# Stepwise Redesign of a Nanobody Against an Antibiotic Biosynthesis Monooxygenase

The target is an antibiotic biosynthesis monooxygenase from a Polyangiaceae bacterium.

Target sequence: MIEIQVVAKFAIKDGNLDEFKRVANEAMAIVREKEAGTLAYDWYFDDENTTCVVIQRYSSPAALLHHIRHVSGHLAELSKLASRSIEVYGIIPPELAEIIAPFGAKIFVPQLWLERQAV

Starting nanobody, numbered sequentially from its first residue: QVQLVESGGGSAQPGGSLRLSCAVSGSIFDEVLRGWFRQAPGKQRELVARIFEDNSFRNYADSVKGRFTISRDNGWNTVYLQSNSLKPEDSAVYYCNVYIPASEDSPITAYWGQGTQVTVSS

Co-folded model of the target and the binder:
């Protein structure tokens, strides 16, 4: 199991929604252009546009590192516009764990999962 | 092969400054993450600073924020750590490091220099 899932949650500070969306759109454009290994990069807003959740899936630890390299500045901008939490799900090699620690990422290791045989 | 050579270490008085340099050979440029770590005797190696070259984003350990600055030259062959307002607690061997993102099916590769000693008198 080499895929990595990431959930980022943002509580958008008052008055920052338009700038938050601008930065989000720039990050999405980079992912579309450059990141074959980013398998999901899905941005969800609640009804009041005060909370944004980003559901992400990466083909490998290296794919997540490529993403961080491309958008680390965008992540920093978003952190000025919103408070943030990041959860990372998967088997994370020590090198990647060290790289993501400054972002406050909490790592969850797989324990139980459902597998279904394709028809 | 990627090779890393640190320089600029030495002795300093409290409140003094040193500029550490890390020369990177092996033609790895804008696609690597460069950082400085340090290790004092009997302690674990710790991140001091990292630069994300694609967008100039920088991370710093809380213990060095406002005092240390990571930077690079225009050629991307040398990374610097400007270490100001030095304290005895900053005494350690300082290591330059590079992480190279491999292909999406390969492990992430780390390269380390041999280290340069920084000693701040008490």
């Amino acid at each position: 199991m080499i895929e990595i899932q990431v959930v980022a949650k943002f509580a958008i500070k008052d008055g920052n929604l338009d700038e938050f969306k601008r930065v989000a759109n720039e990050a999405m454009a980079i992912v579309r252009e450059k990141e074959a290994g980013t398998l999901a990069y899905d941005w969800y807003f609640d009804d009041e546009n005060t909370t944004c959740v980003v559901i992400q899936r990466y083909s490998s630890p290296a794919a997540l590192l490529h993403h961080i390299r491309h958008v680390s500045g965008h992540l920093a901008e978003l952190s000025k516009l919103a408070s943030r939490s990041i959860e990372v799900y998967g088997i994370i090699p020590p090198e990647l764990a060290e790289i993501i620690a400054p972002f406050g990422a909490k790592i969850f290791v797989p324990q139980l999962w459902l597998e279904r045989q394709a028809v | 092969q990627v090779q890393l050579v640190e320089s600029g270490g030495g002795s300093a008085q409290p409140g003094g400054s040193l500029r550490l340099s890390c020369a990177v050979s092996g033609s790895i440029f804008d696609e690597v993450l460069r950082g400085w770590f340090r290790q004092a005797p009997g302690k674990q190696r710790e991140l001091v600073a990292r630069i994300f070259e694609d967008n100039s984003f920088r991370n710093y350990a809380d213990s060095v924020k406002g005092r240390f600055t990571i930077s690079r030259d225009n050629g991307w062959n040398t990374v610097y750590l400007q270490s100001n307002s030095l304290k005895p607690e900053d005494s350690a061997v300082y290591y330059c490091n590079v992480y190279i993102p491999a292909s999406e099916d390969s492990p992430i590769t780390a390269y380390w220099g041999q280290g340069t000693q920084v000693t701040v008198s008490s």

All structures and effects described here were computed, the effects from interface scores, and none was measured by experiment.

## Step 1: F57Y and P101R

The mutations F57Y, in CDR2, and P101R, in CDR3, were made together in the starting nanobody, the first parent sequence. The double mutant was far inferior by the score, and the parent was kept. In the parent, Phe57 packed on the target's Ser72, Ala76 and Phe103, while Pro101 packed on the target's Leu65 and His66. The mutant's predicted placement was too uncertain for its new contacts to be read. One plausible reason is charge: Arg101 brought a positive side chain to a region that already contains the target's Arg69. The pair was not separated, so neither mutation can be blamed alone.

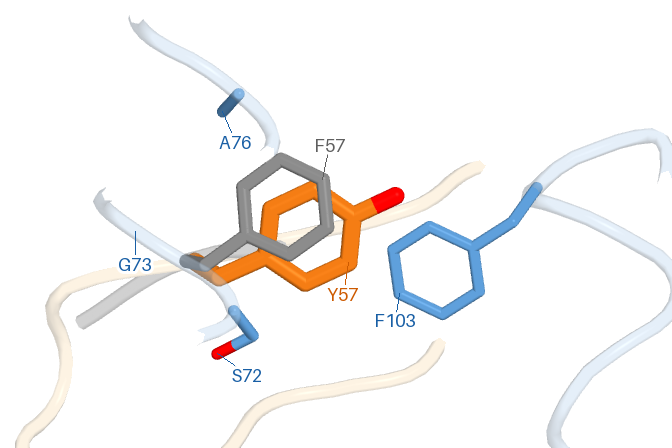
F57Y, with the old side chain in gray, the new one in orange and target residues Ser72, Gly73, Ala76 and Phe103 in blue; the variant is laid onto the earlier design's pose. In every panel, a dashed line is a polar contact in that particular model; some don't hold up in repeat predictions, and the text doesn't count them.

## Step 2: E31I, P101E and I108V

E31I in CDR1 was combined with P101E and I108V in CDR3. This triple mutant was superior by the score and became the parent sequence. Glu31 had packed on the target's Arg69; Ile31 instead hydrogen-bonded to Arg69 through its backbone. Glu101 gained a hydrogen bond to the target's His66 and a salt bridge with Arg69, and the binder's Asp30 formed a second salt bridge with Arg69. Val108 still packed on Leu65, Glu95 and Leu96, and now reached Ile99, but no longer touched Pro61 or Ala62. Two contacts were lost elsewhere: Phe57 with Phe103, and the backbone of Glu104 with Ser60. The negative charge of Glu101 suits Arg69, which probably helped, though the three mutations were not tested apart.

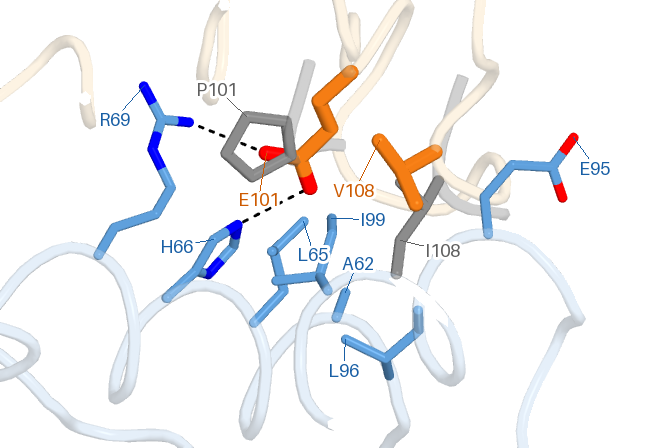
P101E and I108V beside target residues Ala62, Leu65, His66, Arg69, Glu95, Leu96 and Ile99.

## Step 3: R50K, F57Y and V108Y

Next came R50K and F57Y in CDR2 with V108Y in CDR3. By the score the result was far inferior, so the parent stayed in place. There, Arg50 hydrogen-bonded to the backbone of the target's Ile99 and packed on Pro102, Phe57 packed on Ser72, Gly73 and Ala76, and Val108 packed on Leu65, Glu95, Leu96 and Ile99. No trustworthy arrangement was predicted for the mutant. Tyrosine is much larger than valine and may not have fitted at position 108, but the other two mutations could also have contributed.

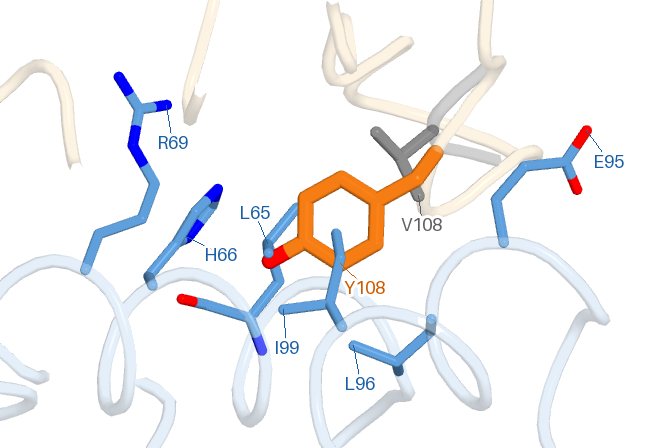
V108Y, laid onto the earlier design's pose, with target residues Leu65, His66, Arg69, Glu95, Leu96 and Ile99.

## Step 4: S56G

The single mutation S56G, in CDR2, was superior by the score, and the new sequence became the parent. Neither Ser56 nor Gly56 made a lasting contact with the target. The contacts therefore do not explain the gain. Because the mutation was made alone, however, the gain can be credited to it.

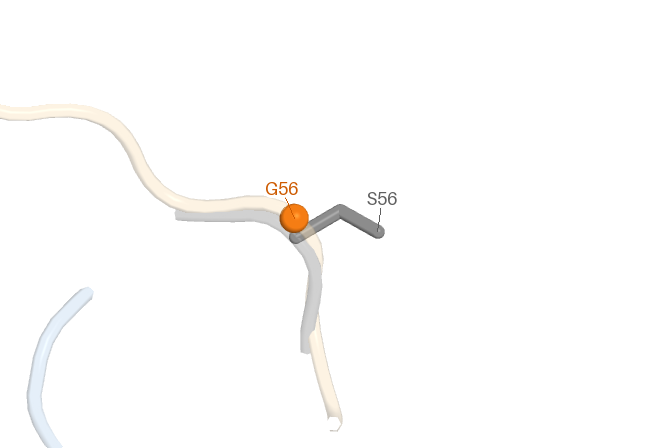
S56G in CDR2, where no target residue is close enough to be drawn.

## Step 5: F52M and E104F

F52M in CDR2 was paired with E104F in CDR3. The pair was far inferior by the score and was not carried forward. Phe52 had packed on the target's Ile68, Ser72 and Phe103. Glu104 had hydrogen-bonded to Ser60, with a further backbone-to-backbone hydrogen bond to Ala62. The mutant's position on the target could not be predicted with confidence. A phenylalanine side chain cannot form hydrogen bonds as glutamate can, which may account for part of the loss; the share due to F52M is unknown.

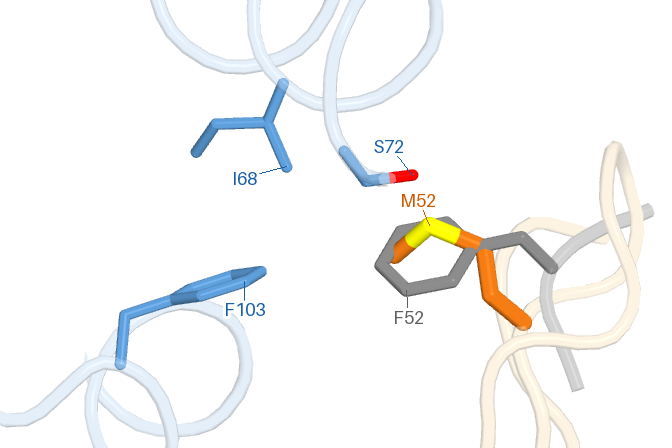
F52M beside target residues Ile68, Ser72 and Phe103.

## Step 6: F57Y

F57Y was now made alone. It was neither superior nor inferior by the score, to any clear degree, and the parent kept Phe57. Tyr57 still packed on the target's Ser72 and Ala76, losing only the contact with Gly73. Both side chains are aromatic and similar in size, which probably explains why the exchange mattered so little.

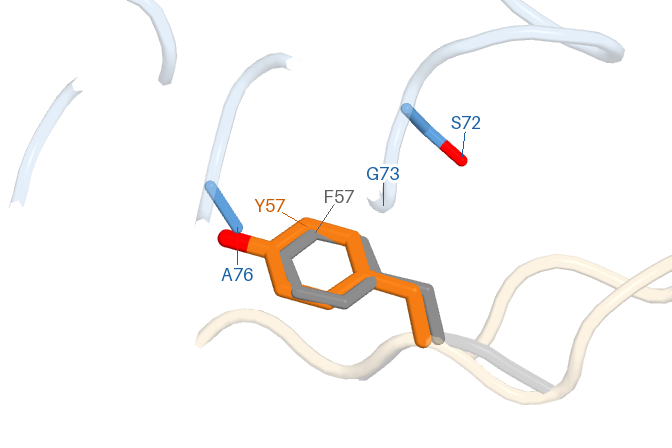
F57Y beside target residues Ser72, Gly73 and Ala76.

## Step 7: R50K, F57Q and Y99F

R50K and F57Q in CDR2 were joined by Y99F in CDR3. The triple mutant proved far inferior by the score, and the parent sequence was unchanged. Arg50 and Phe57 had their earlier contacts, and Tyr99 packed on the target's Glu95 and Ile99 while hydrogen-bonding to Glu98. The model gave no dependable placement for the mutant. Phenylalanine lacks tyrosine's hydroxyl group, so the hydrogen bond to Glu98 was probably lost, but the three effects cannot be told apart.

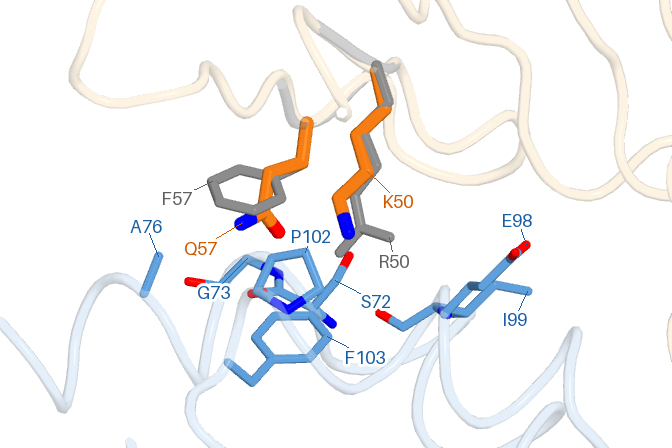
R50K and F57Q, laid onto the earlier design's pose, with target residues Ser72, Gly73, Ala76, Glu98, Ile99, Pro102 and Phe103.

## Step 8: I31V, R50W and F57P

I31V in CDR1 was combined with R50W and F57P in CDR2. Again the score was far inferior, and the mutations were dropped. The parent's Ile31 hydrogen-bonded to the target's Arg69 through its backbone, Arg50 held the backbone of Ile99, and Phe57 covered Ser72, Gly73 and Ala76. How the mutant would sit on the target remained unclear. Proline has no aromatic ring to replace that of Phe57, a possible cause, although I31V and R50W were changed at the same time.

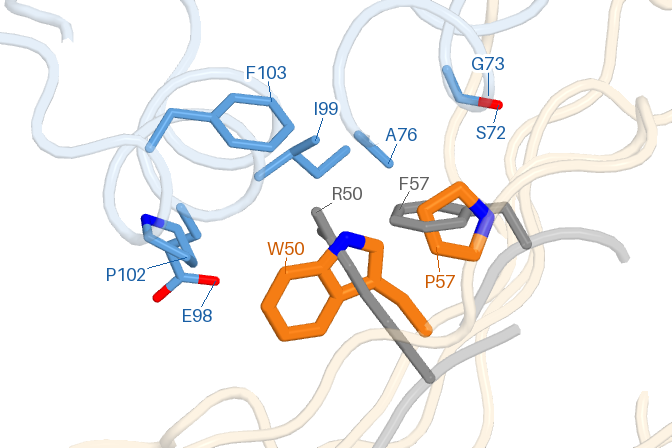
R50W and F57P beside target residues Ser72, Gly73, Ala76, Glu98, Ile99, Pro102 and Phe103.

## Step 9: I31E and R50I

I31E in CDR1 and R50I in CDR2 were made together. They left the nanobody far inferior by the score, and the parent was retained. This time the contacts could be read. Glu31 kept the backbone hydrogen bond to the target's Arg69, but Ile50 lost both the hydrogen bond to the backbone of Ile99 and the packing on Pro102, with only a fleeting touch on Ile99 left. Phe57 gained packing on Phe103. The contacts point to position 50, where a nonpolar side chain cannot replace arginine's hydrogen bond, but a contribution from I31E is not excluded.

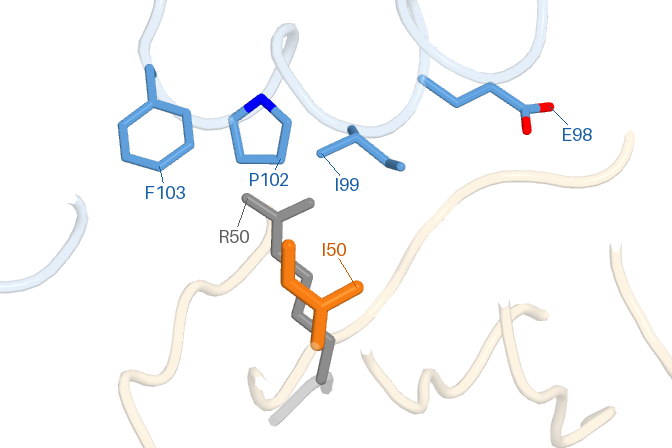
R50I beside target residues Glu98, Ile99, Pro102 and Phe103.

## Step 10: V32Y and Y99G

V32Y in CDR1 was tested with Y99G in CDR3. The double mutant was far inferior by the score and was set aside. Val32 had packed on the target's Leu65 and Arg69, and Tyr99 had packed on Glu95 and Ile99 and hydrogen-bonded to Glu98. No reliable complex was predicted for the mutant. Glycine has no side chain with which to replace Tyr99's contacts, a likely part of the loss, but the bulkier Tyr32 may also have done harm.

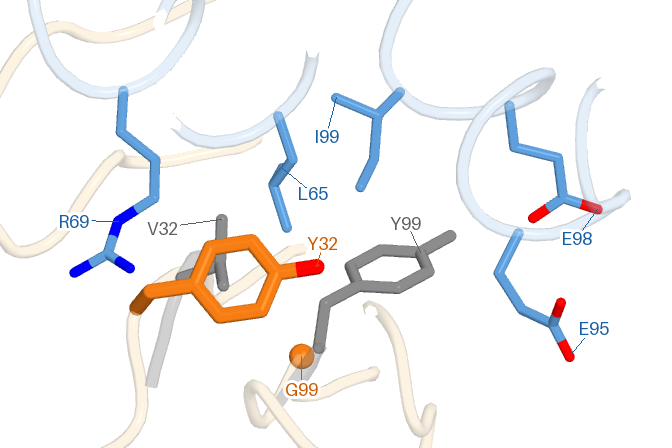
V32Y and Y99G beside target residues Leu65, Arg69, Glu95, Glu98 and Ile99.

## Step 11: R50W, F57L and V108N

R50W and F57L in CDR2 were combined with V108N in CDR3. The outcome was far inferior by the score, and the parent remained as it was. Arg50, Phe57 and Val108 all had established contacts there, and none could be traced in the mutant because its predicted position was unreliable. Asparagine is polar, whereas Val108 faced the nonpolar Leu65, Leu96 and Ile99 of the target. That mismatch may have contributed, alongside the two CDR2 mutations.

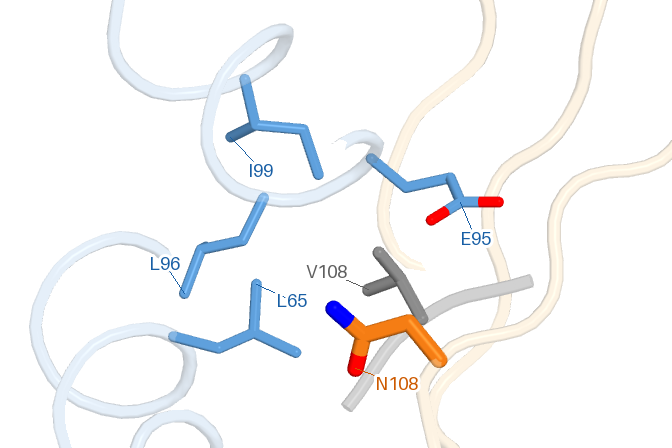
V108N, laid onto the earlier design's pose, with target residues Leu65, Glu95, Leu96 and Ile99.

## Step 12: F57Y and A110R

F57Y returned, now with A110R in CDR3. The pair was superior by the score and became the parent sequence. Tyr57 packed on the target's Ser72, Gly73 and Ala76, just as Phe57 had. Ala110 had made only slight contact with Glu95, whereas Arg110 packed on Glu98 and formed a salt bridge with it. Tyr99 also gained packing on Glu98. Since F57Y alone had changed little, the gain probably came mainly from the opposite charges of Arg110 and Glu98, though A110R was never tested alone.

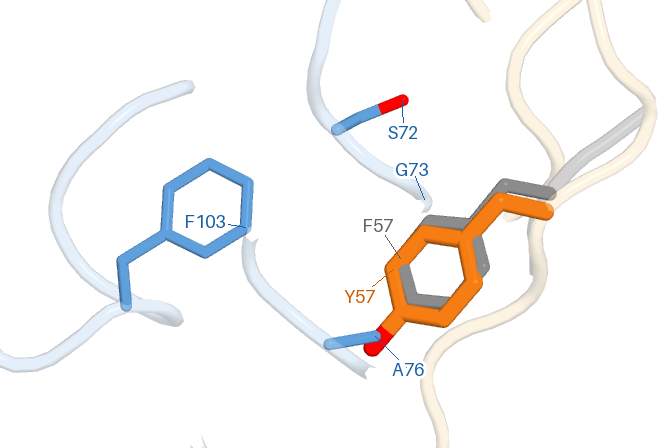
F57Y beside target residues Ser72, Gly73, Ala76 and Phe103.

## Step 13: T109R

T109R, in CDR3, was made alone. By the score it was on a par with the parent, which was kept. Neither Thr109 nor Arg109 held a lasting contact with the target. Nearby, Val108 gained packing on Leu65 but lost Leu96, and Tyr99 lost its packing on Glu95. These small exchanges fit a nearly neutral result.

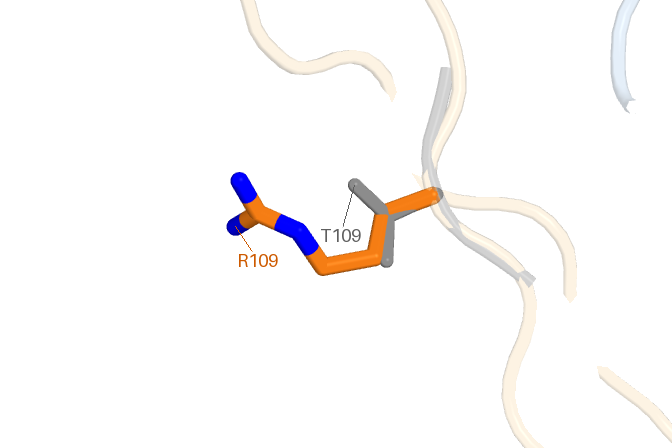
T109R in CDR3, where no target residue is close enough to be drawn.

## Step 14: I31W and R50N

I31W in CDR1 was joined to R50N in CDR2. The double mutant was far inferior by the score, and the parent stood. Trp31 preserved the backbone hydrogen bond to the target's Arg69. Asn50, however, lost the hydrogen bond to the backbone of Ile99 and kept only a marginal contact with Pro102. New packing by Phe52 on Ile99, Asp54 on Arg69 and Tyr57 on Phe103 did not compensate. Asparagine is shorter than arginine and uncharged, which may explain the loss, although I31W was present too.

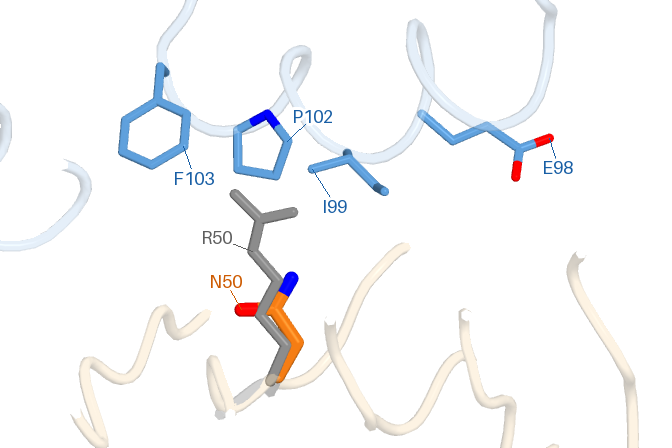
R50N beside target residues Glu98, Ile99, Pro102 and Phe103.

## Step 15: Y99L

Y99L, a single mutation in CDR3, was far inferior by the score and was rejected. Tyr99 had packed on the target's Glu95, Glu98 and Ile99 and hydrogen-bonded to Glu98; Leu99 packed only on Ile99. Arg50 shifted to hydrogen-bond to the backbone of Glu98 and pack on Ile99, and Phe52 also gained Ile99. Leu47 lost Pro102, and Tyr57 lost Ser72 and Gly73. Leucine cannot make tyrosine's hydrogen bond, the likeliest reason for the drop, and here no other mutation clouds the comparison.

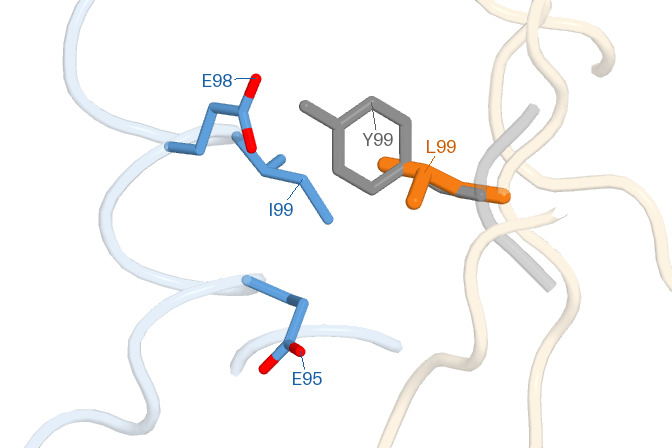
Y99L beside target residues Glu95, Glu98 and Ile99.

## Step 16: N59D and T109R

N59D in CDR2 was combined with T109R in CDR3. Together they were superior by the score, and the double mutant became the parent sequence. Asn59 had made no lasting contact, and Asp59 only grazed the target's Pro102. Arg109 still made none, and Phe52 lost its packing on Ile68. The contacts do not account for the gain. T109R alone had been nearly neutral, so the improvement probably depended on N59D, either by itself or together with Arg109.

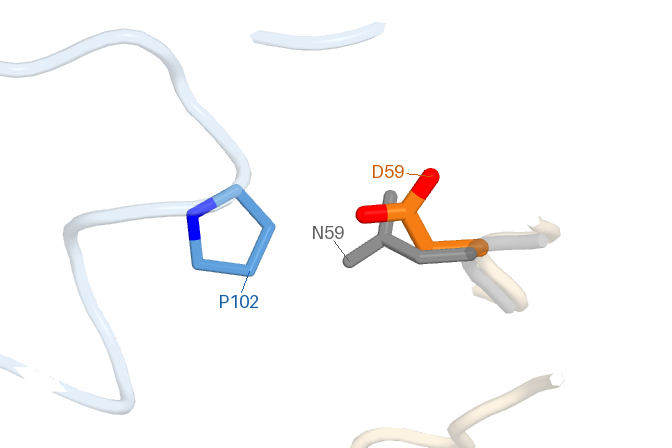
N59D beside target residue Pro102.

## Step 17: I100L and S106G

I100L and S106G, both in CDR3, were made together. The score was essentially level, and the parent was kept. None of the old or new side chains held a steady contact with the target. Elsewhere, Phe52 gained packing on Ile68 and Asp54 on Arg69, while Pro107 lost Pro61, Ala62 and Pro93. These gains and losses may have roughly balanced.

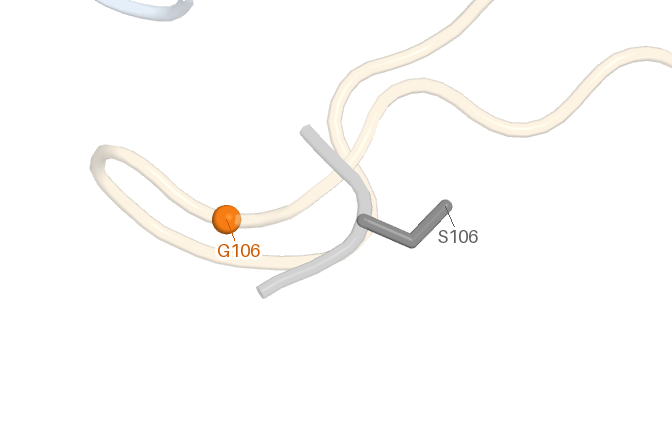
S106G, with the old binder laid onto the new pose and no target residue close enough to be drawn.

## Step 18: R50L

R50L, in CDR2, was made alone. It was far inferior by the score, and the parent was retained. Leu50 still packed on the target's Pro102 but lost the hydrogen bond to the backbone of Ile99. The salt bridge between Asp30 and the target's Arg69 also disappeared, as did Leu47's packing on Pro102. Leucine's nonpolar side chain cannot form the hydrogen bond that arginine made, which probably explains much of the loss.

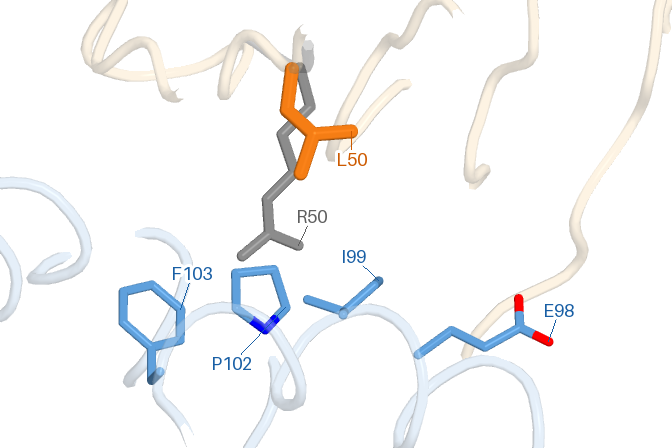
R50L beside target residues Glu98, Ile99, Pro102 and Phe103.

## The Resulting Sequence

The best design overall was the parent sequence established in step 16, which was far superior to the starting nanobody by the score.

Best nanobody sequence: QVQLVESGGGSAQPGGSLRLSCAVSGSIFDIVLRGWFRQAPGKQRELVARIFEDNGYRDYADSVKGRFTISRDNGWNTVYLQSNSLKPEDSAVYYCNVYIEASEDSPVRRYWGQGTQVTVSS

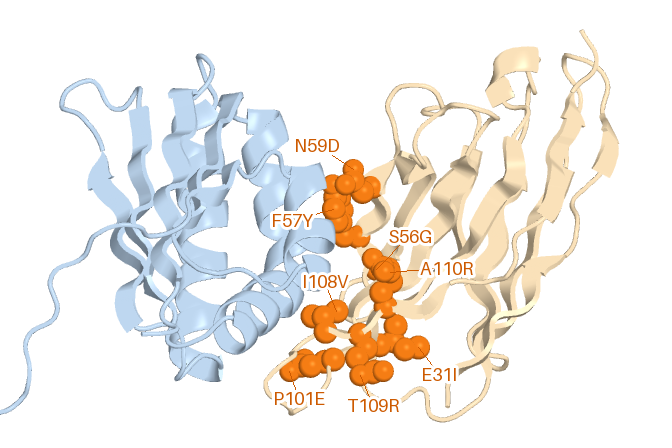
The whole final complex, with the target in pale blue, the binder in pale orange and the side chains that differ from the start shown as orange spheres.

## What This Target Wants from a Binder

The predictions favor a binder that matches charge at two places on the target. Around Arg69 they favor acidic side chains: Asp30, Asp54 and Glu101 all formed salt bridges with it in the best design. Arginine at position 101 fared badly, though only alongside F57Y. Around Glu98 they favor Arg110, whose benefit is likely but was never isolated.

The clearest requirements lie at positions 50 and 99. Arg50 hydrogen-bonded to the backbone of Ile99, and every replacement tried, whether lysine, tryptophan, isoleucine, asparagine or leucine, came with a large loss. Only leucine was tested alone. Tyr99 combined packing with a hydrogen bond to Glu98. Leucine failed there by itself, and phenylalanine and glycine failed in combinations.

Position 57 calls for an aromatic ring over Ser72 and Ala76. Phenylalanine and tyrosine were nearly equivalent, while glutamine, proline and leucine appeared only in failed combinations. Phe52 and Val32 also packed on the target, but the evidence for keeping them comes from paired mutations. At position 108 a compact nonpolar side chain is the safer choice, since tyrosine and asparagine both failed, each time with Arg50 changed as well. Position 31 contributed a backbone hydrogen bond that isoleucine, glutamate and tryptophan all allowed, so its best side chain remains unsettled.

Gly56 helped on its own, and Asp59 probably helped, without contacts that explain why. Overall, the predictions advise against removing Arg50 or Tyr99, against adding positive charge near Arg69, and against placing bulky or polar side chains at position 108.